Scientist: How does an antibody grip a surface where greasy side chains lie among charges of both signs? The target is an ASCH domain-containing protein from Actinomycetes.

Target sequence: MKALTIRQPWADAIAHQTKRLENRTWKTNYRGLVLIHAAAAPDRTAIVYGPRPDTRSAVIATARISDCHYSDDGRCCGPWGDENVYHWTLTDVSTLPEPVPCKGRLGLWTPAADIVTAVLEQEREAVR

Starting antibody Fv: VH: EVQLQQSGAELVRPGASVKLSCTASGFSITDLDIHWVKQRPEQGLEWIGRIDPRYDDTRYAPKFQDKATITADTSSNTAYLQLSSLTSEDTAVYYCTRTLAINIDALGYWGQGTTLTVSS VL: DIQMTQTTSSLSASLGDRVTISCRASQDIDKDLNWYQQKPDGTVKLLIYYSFFLNSGVPSRFSGSGSGTDYSLTISNLEQEDIATYFCQQSDSTHWTFGGGTKLEIK

Predicted starting complex, target first:
Amino acid sequence: MKALTIRQPWADAIAHQTKRLENRTWKTNYRGLVLIHAAAAPDRTAIVYGPRPDTRSAVIATARISDCHYSDDGRCCGPWGDENVYHWTLTDVSTLPEPVPCKGRLGLWTPAADIVTAVLEQEREAVR
Amino acid sequence: EVQLQQSGAELVRPGASVKLSCTASGFSITDLDIHWVKQRPEQGLEWIGRIDPRYDDTRYAPKFQDKATITADTSSNTAYLQLSSLTSEDTAVYYCTRTLAINIDALGYWGQGTTLTVSS
Amino acid sequence: DIQMTQTTSSLSASLGDRVTISCRASQDIDKDLNWYQQKPDGTVKLLIYYSFFLNSGVPSRFSGSGSGTDYSLTISNLEQEDIATYFCQQSDSTHWTFGGGTKLEIK
Repeated sequence: MKALTIRQPWADAIAHQTKRLENRTWKTNYRGLVLIHAAAAPDRTAIVYGPRPDTRSAVIATARISDCHYSDDGRCCGPWGDENVYHWTLTDVSTLPEPVPCKGRLGLWTPAADIVTAVLEQEREAVR
Repeated sequence: EVQLQQSGAELVRPGASVKLSCTASGFSITDLDIHWVKQRPEQGLEWIGRIDPRYDDTRYAPKFQDKATITADTSSNTAYLQLSSLTSEDTAVYYCTRTLAINIDALGYWGQGTTLTVSS
Repeated sequence: DIQMTQTTSSLSASLGDRVTISCRASQDIDKDLNWYQQKPDGTVKLLIYYSFFLNSGVPSRFSGSGSGTDYSLTISNLEQEDIATYFCQQSDSTHWTFGGGTKLEIK
């Protein structure tokens, strides 16, 4: 189980909207489950119209990294892609009923067992 | 009730091909991945691969890349495992499986298995 | 690919015993390890996922533990219905692999 820390509003764009990729300057060969973690600091360059979700320093969703490719012009994956970066595509996005508070880490990181347990407990209750 | 119903036992000659089926009920195969697992007599379980029928996206263990072809027919809610160029090494029970949930990588539901015998 | 090793292929125990089955990965798998039970009739069931998380309907006498490369399944108070072969399996990589299995018999 891996996690990826993402600055708001982009973490919420994955969890609650249509964003299904992450823009990164580095590639990964990892394919599988990833916890979507909202960073402590927001992206201050982002323009947000309307109410801003205030969830920070927490896991807010689960997803899968399905592909990783470099994009010159940013256009291969719809409107969320930046140019001259790697696009990490995401599938199977599932938003947690309750955010799981924790500190983030750089890169694709391994969450502590108590964080994963809290996520899996919510999934068990949702399947019921 | 989630169920995976597999096709009946097969007896085939070396060099032939066979296509095994797995029909799902209680869920749509477009909702989760279908996996296939091999078990030879006196040997353990081997993961063959999986399919995401929504995108017709497959993954195979390296050992099975040139042996197995996994397909799905979403209209009949059925997944298939085709095995080519059969040898005695392909004599096994083959299971189709489904993960427990979209975000849990564990094989929570298993078919009854299909016995394949390759005999000269 | 990640190799999964169950060094004990067969284990004999008495009813009521506490039994531990070991599993080792060739590299750190970050607790992404599952345990399965296969009955003599061929029926396979998921017991434990994420090394310790008990699947629904599995008796509480089953427990799992471990981290890094070393994992174990423990059965407390062994019962007749626990006669089976037990497999570990890693889901940490894109290519899933099983251990060789440990056959549990009642003495």

Colleague: It must cover the hydrocarbon without stranding charges away from water. All structures and binding effects here come from computation rather than measurement. Numbering is sequential along each chain; H: and L: mark the antibody's heavy and light chains, and target residues have no prefix. Each candidate is compared with the reference, the best design so far.

Scientist: Would H:Ile102 to Glu with L:Asp32 to Val tighten or loosen the grip?

Colleague: Loosen it greatly, the predictions say. In CDR-H3, H:Ile102 rests against Asp92 and makes a backbone hydrogen bond to Arg64, while L:Asp32 bonds to Met1's backbone. The candidate has no reliable pose, but glutamate might repel Asp92, and valine's side chain cannot hydrogen-bond.

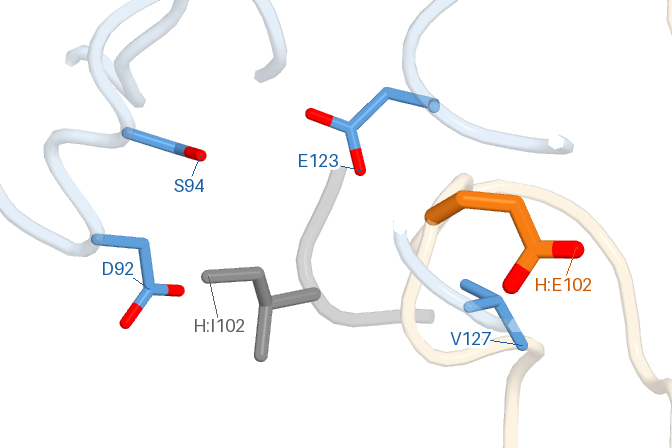
H:Ile102 to Glu, overlaid on the earlier pose near Asp92 and Glu123, with the old side chain gray, the new orange and target residues blue. Dashes in these pictures mark polar contacts in a single prediction; the text counts only contacts that most of the models share.

Scientist: Would H:Ile102 to Val with H:Ile104 to Gly compromise the hold?

Colleague: Yes, severely, by prediction. These isoleucines lie against Asp92 and Leu120 respectively. Again the pose is uncertain; both changes remove hydrocarbon, and glycine may also slacken the loop.

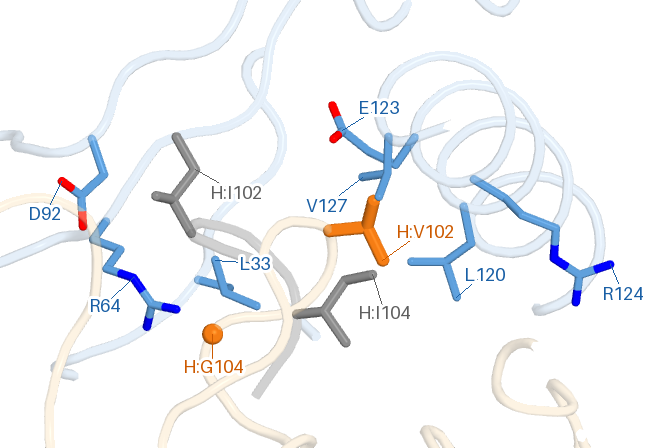
H:Ile102 to Val and H:Ile104 to Gly, overlaid on the earlier pose near Asp92 and Leu120.

Scientist: Is complex formation favoured by L:Phe53 to Ile with L:Ser93 to Gly?

Colleague: Strongly favoured in the model, so this becomes the reference. The CDR-L2 phenylalanine spans Thr117, Leu120, Glu121 and Arg124; isoleucine keeps only Leu120. Position L:93 makes no lasting contact either way. The pose shifts: H:Leu100 meets Arg124, H:Asn103 trades Glu123 for Leu33 and a hydrogen bond to Arg64, and H:Asp105 leaves Leu33. Removing the ring may let CDR-H3 settle better, though neither change is isolated.

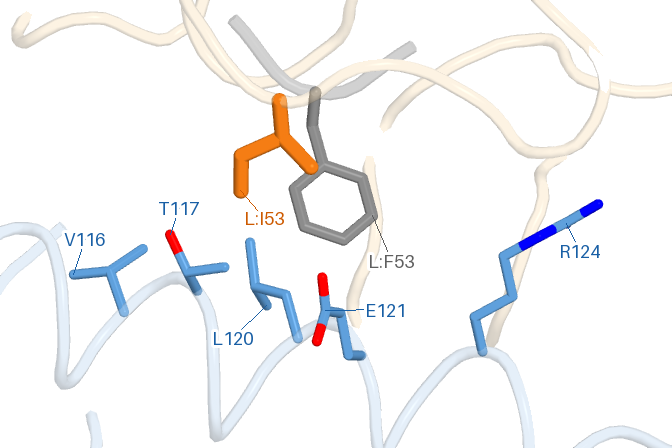
L:Phe53 to Ile beside Thr117, Leu120, Glu121 and Arg124.

Scientist: Your verdict on H:Ile104 to Val with H:Tyr109 to Phe: tighter, looser or the same?

Colleague: Predicted about the same, so the reference stays. Valine retains Leu120 but gives up Glu123 and Arg124. Position H:109 loses a faint touch on Arg124, while H:Leu32 settles against Val127. Leu120 may be the contact that matters for H:104.

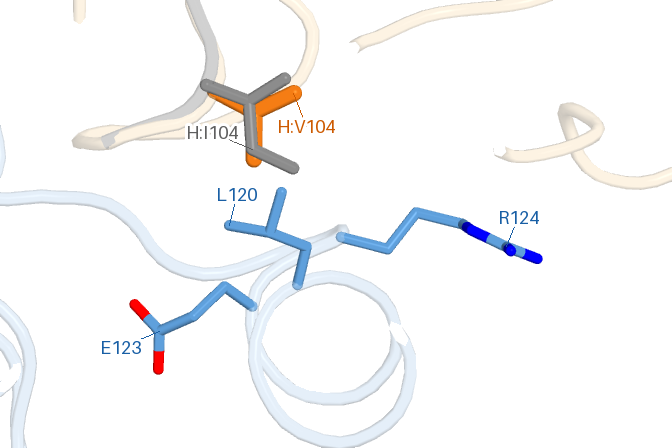
H:Ile104 to Val beside Leu120, Glu123 and Arg124.

Scientist: Do H:Arg98 to Gln and L:Tyr50 to Ile tighten or loosen things?

Colleague: The modelled grip loosens greatly. Tyrosine covers Met1, Val116 and Leu120, whereas isoleucine only grazes the latter two. Glutamine loses arginine's slight contact with Val127, and H:Ile104 leaves Arg124. This hydrophobic patch probably wants a broad ring, though both changes may contribute.

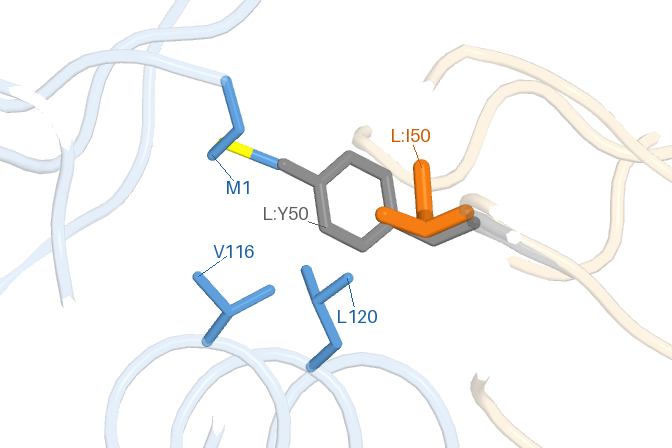
L:Tyr50 to Ile beside Met1, Val116 and Leu120.

Scientist: Would H:Leu32 to Phe with H:Tyr109 to His weaken the hold?

Colleague: Unlikely; the computed hold stays much the same, and neither is kept. In CDR-H1, H:32 swaps a glancing contact with Val127 for one with Arg128, and histidine no longer brushes Arg124. Both seem peripheral.

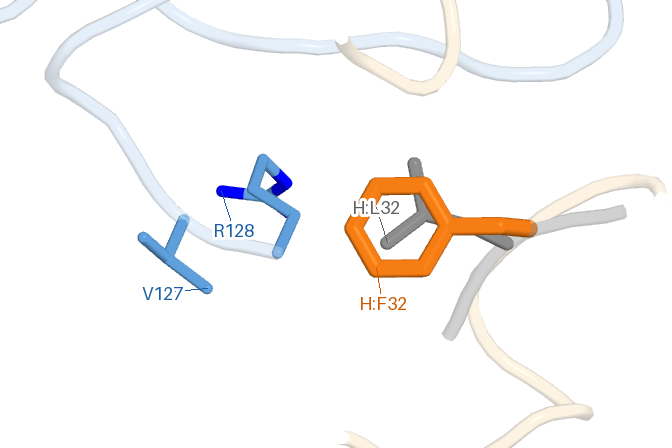
H:Leu32 to Phe near Val127 and Arg128.

Scientist: Do H:Thr99 to Lys and H:Tyr109 to His favour the complex?

Colleague: They are predicted to, and both enter the reference. The contacts explain it poorly: lysine, replacing a threonine with no stable contact, brings like charge near Arg64, histidine just reaches Arg128, and H:Ile102 loses its Arg64 bond. The gain may be indirect, since L:Tyr49 and the backbone of L:Leu54 now hydrogen-bond to Arg124.

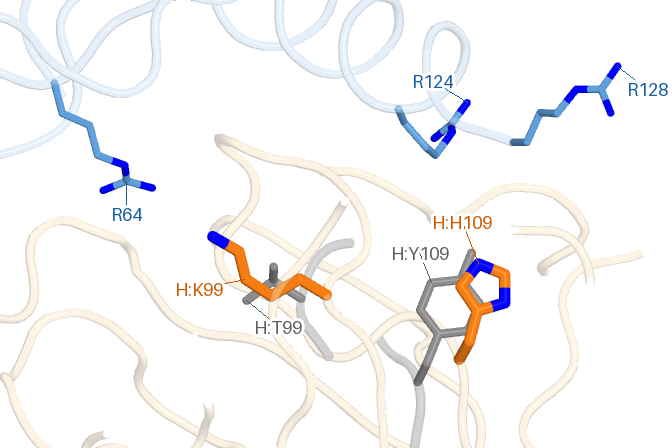
H:Thr99 to Lys and H:Tyr109 to His with Arg64, Arg124 and Arg128.

Scientist: Tighter, looser or the same with H:Ile102 to Leu and L:Asp92 to Tyr?

Colleague: About the same, as modelled, so the reference stands. Leucine keeps the Asp92 contact and restores the backbone bond to Arg64, and H:Ala101 meets Val127. Neither residue at L:92 engages the target. Added contacts evidently need not improve a design.

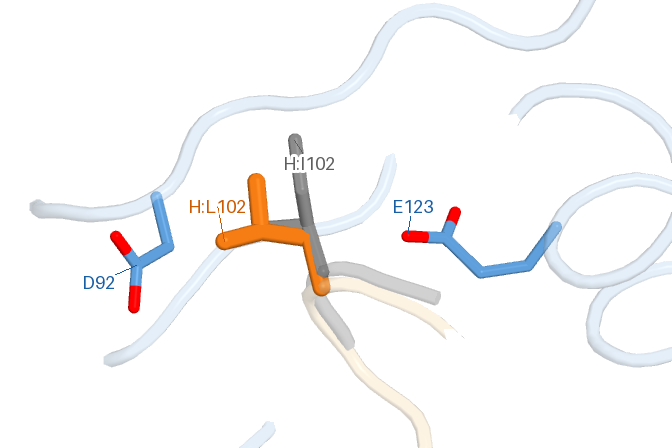
H:Ile102 to Leu near Asp92 and Glu123.

Scientist: What happens to the grip with H:Ile102 to Leu and L:Asn55 to Asp?

Colleague: It is expected to tighten, giving a new reference. Leucine again restores the Arg64 bond. Where asparagine merely brushes Arg124, aspartate forms a salt bridge, while L:Tyr49 and L:Leu54 release that arginine. Since leucine brings no gain in the previous pairing, the charge match is the likelier cause.

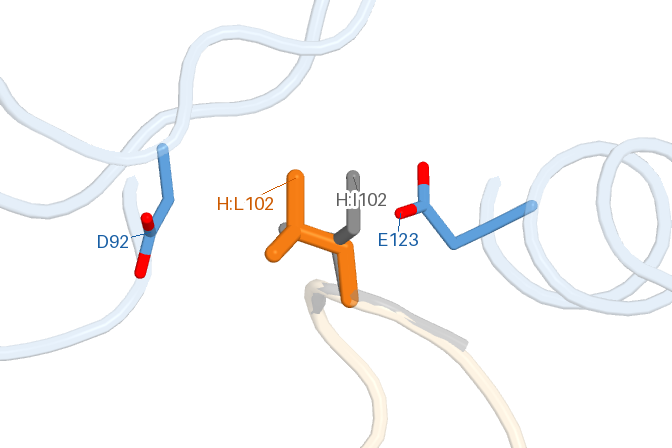
H:Ile102 to Leu beside Asp92 and Glu123.

Scientist: Would H:Asn103 to Ile with L:Asp55 to Arg compromise the hold?

Colleague: Yes, the predicted hold weakens. Asparagine hydrogen-bonds to Thr62, Arg64 and Asp92's backbone; isoleucine offers only nonpolar contact with Leu33, Thr62, Leu120 and Glu123. Arginine forfeits the Arg124 salt bridge, and H:Leu100 and H:Ile104 lose packing. New contacts from H:Asp31 to Val127 and Arg128 apparently cannot compensate.

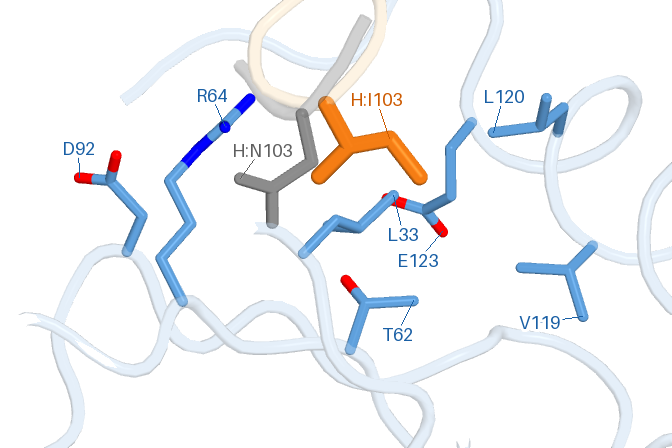
H:Asn103 to Ile among Leu33, Thr62, Arg64 and Asp92.

Scientist: Is association favoured or disfavoured by H:Asp105 to Trp with L:Tyr50 to Asp?

Colleague: Heavily disfavoured, by prediction. Tryptophan leans on Arg64 but cannot replace aspartate's salt bridge, and H:Leu102 loses its bond there too. Tyrosine covers Met1, Val116 and Leu120 and bonds to Met1's backbone; aspartate retains only Leu120, putting charge against hydrocarbon. Either mismatch could be costly.

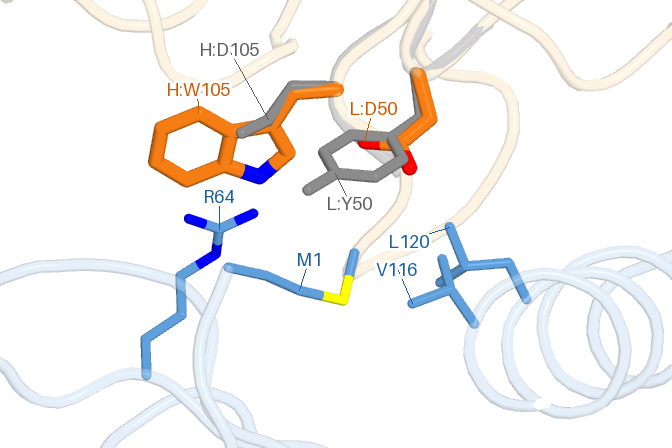
L:Tyr50 to Asp and H:Asp105 to Trp with Met1, Arg64, Val116 and Leu120.

Scientist: And the verdict on H:Arg98 to Lys with H:Asn103 to Ser?

Colleague: Looser, as computed. In this reference, arginine hydrogen-bonds to Arg128's backbone, whereas lysine only skims Val127. Serine bonds to Glu123 instead of asparagine's three partners, and H:Ile104 loses Glu123. Similar charge or polarity seems insufficient without the same reach and geometry.

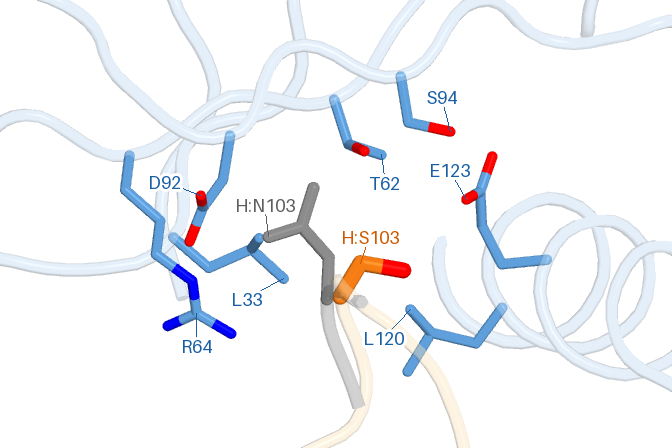
H:Asn103 to Ser near Thr62, Arg64, Asp92 and Glu123.

Scientist: Would H:Arg54 to Lys with L:Tyr49 to Val tighten or loosen the grip?

Colleague: Loosen it, according to the model. Lysine drops arginine's marginal contact with Asp92. The framework tyrosine presses on Leu120, which valine scarcely reaches, and neighbouring L:Tyr50 loses Leu120 too. The two rings may support each other.

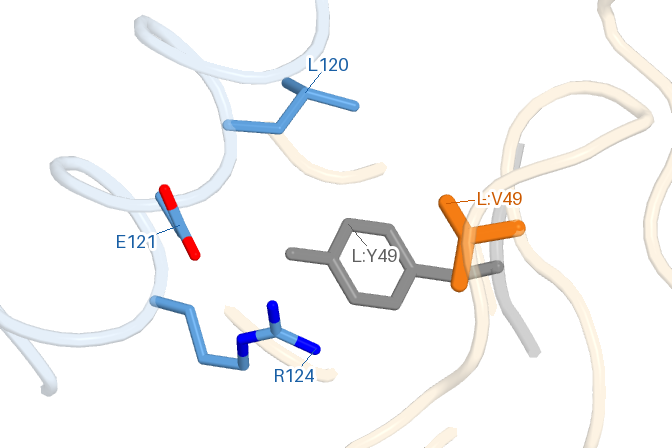
L:Tyr49 to Val near Leu120, Glu121 and Arg124.

Scientist: Would H:Arg54 to Lys with H:Asn103 to Arg undermine the hold?

Colleague: Yes, the predicted loss is large. Lysine again misses Asp92. Arginine at H:103 keeps the bonds to Thr62 and Asp92's backbone and lies against Asp92 and Glu123, but loses Leu33 and Arg64. H:Leu102 also parts from Arg64 and Asp92. A long cation may crowd the loop, though its effect is not isolated.

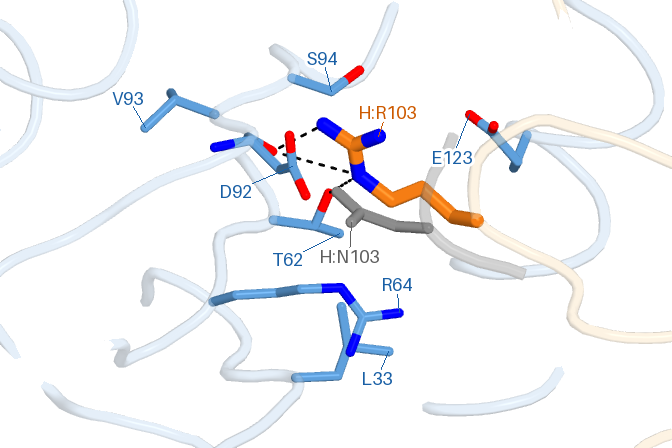
H:Asn103 to Arg among Thr62, Arg64, Asp92 and Glu123.

Scientist: Which design comes out best overall?

Colleague: The one carrying H:Thr99 to Lys, H:Ile102 to Leu, H:Tyr109 to His, L:Phe53 to Ile, L:Asn55 to Asp and L:Ser93 to Gly. It is predicted to bind far better than the start, with a confidently modelled interface.

Its sequence: VH: EVQLQQSGAELVRPGASVKLSCTASGFSITDLDIHWVKQRPEQGLEWIGRIDPRYDDTRYAPKFQDKATITADTSSNTAYLQLSSLTSEDTAVYYCTRKLALNIDALGHWGQGTTLTVSS VL: DIQMTQTTSSLSASLGDRVTISCRASQDIDKDLNWYQQKPDGTVKLLIYYSFILDSGVPSRFSGSGSGTDYSLTISNLEQEDIATYFCQQSDGTHWTFGGGTKLEIK

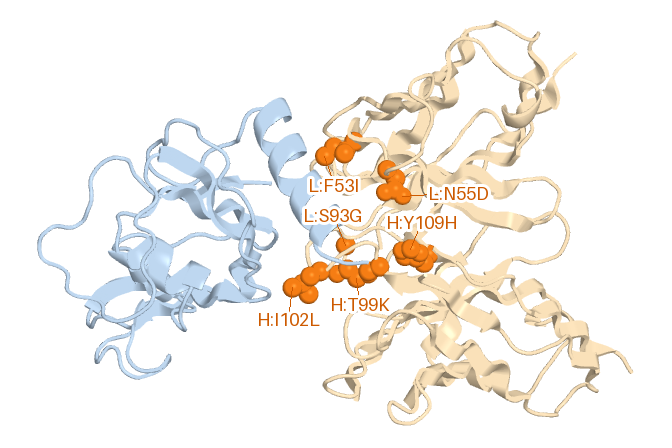
The whole final complex, target pale blue and antibody pale orange, with side chains that differ from the start as orange spheres.

Scientist: So what does this target want from a binder?

Colleague: The predictions favour hydrophobic cover around Leu120: tyrosines at L:49 and L:50, with aliphatic side chains at L:53 and H:104. They favour aspartates at H:105 and L:55 to pair with Arg64 and Arg124, leucine or isoleucine at H:102, and arginine at H:98 reaching Arg128's backbone. At H:103, asparagine's compact amide links Thr62, Arg64 and Asp92. Because the changes come in pairs, each preference is an inference, but the predictions argue against shrinking those tyrosines, stripping hydrocarbon from CDR-H3, replacing that asparagine or breaking either salt bridge.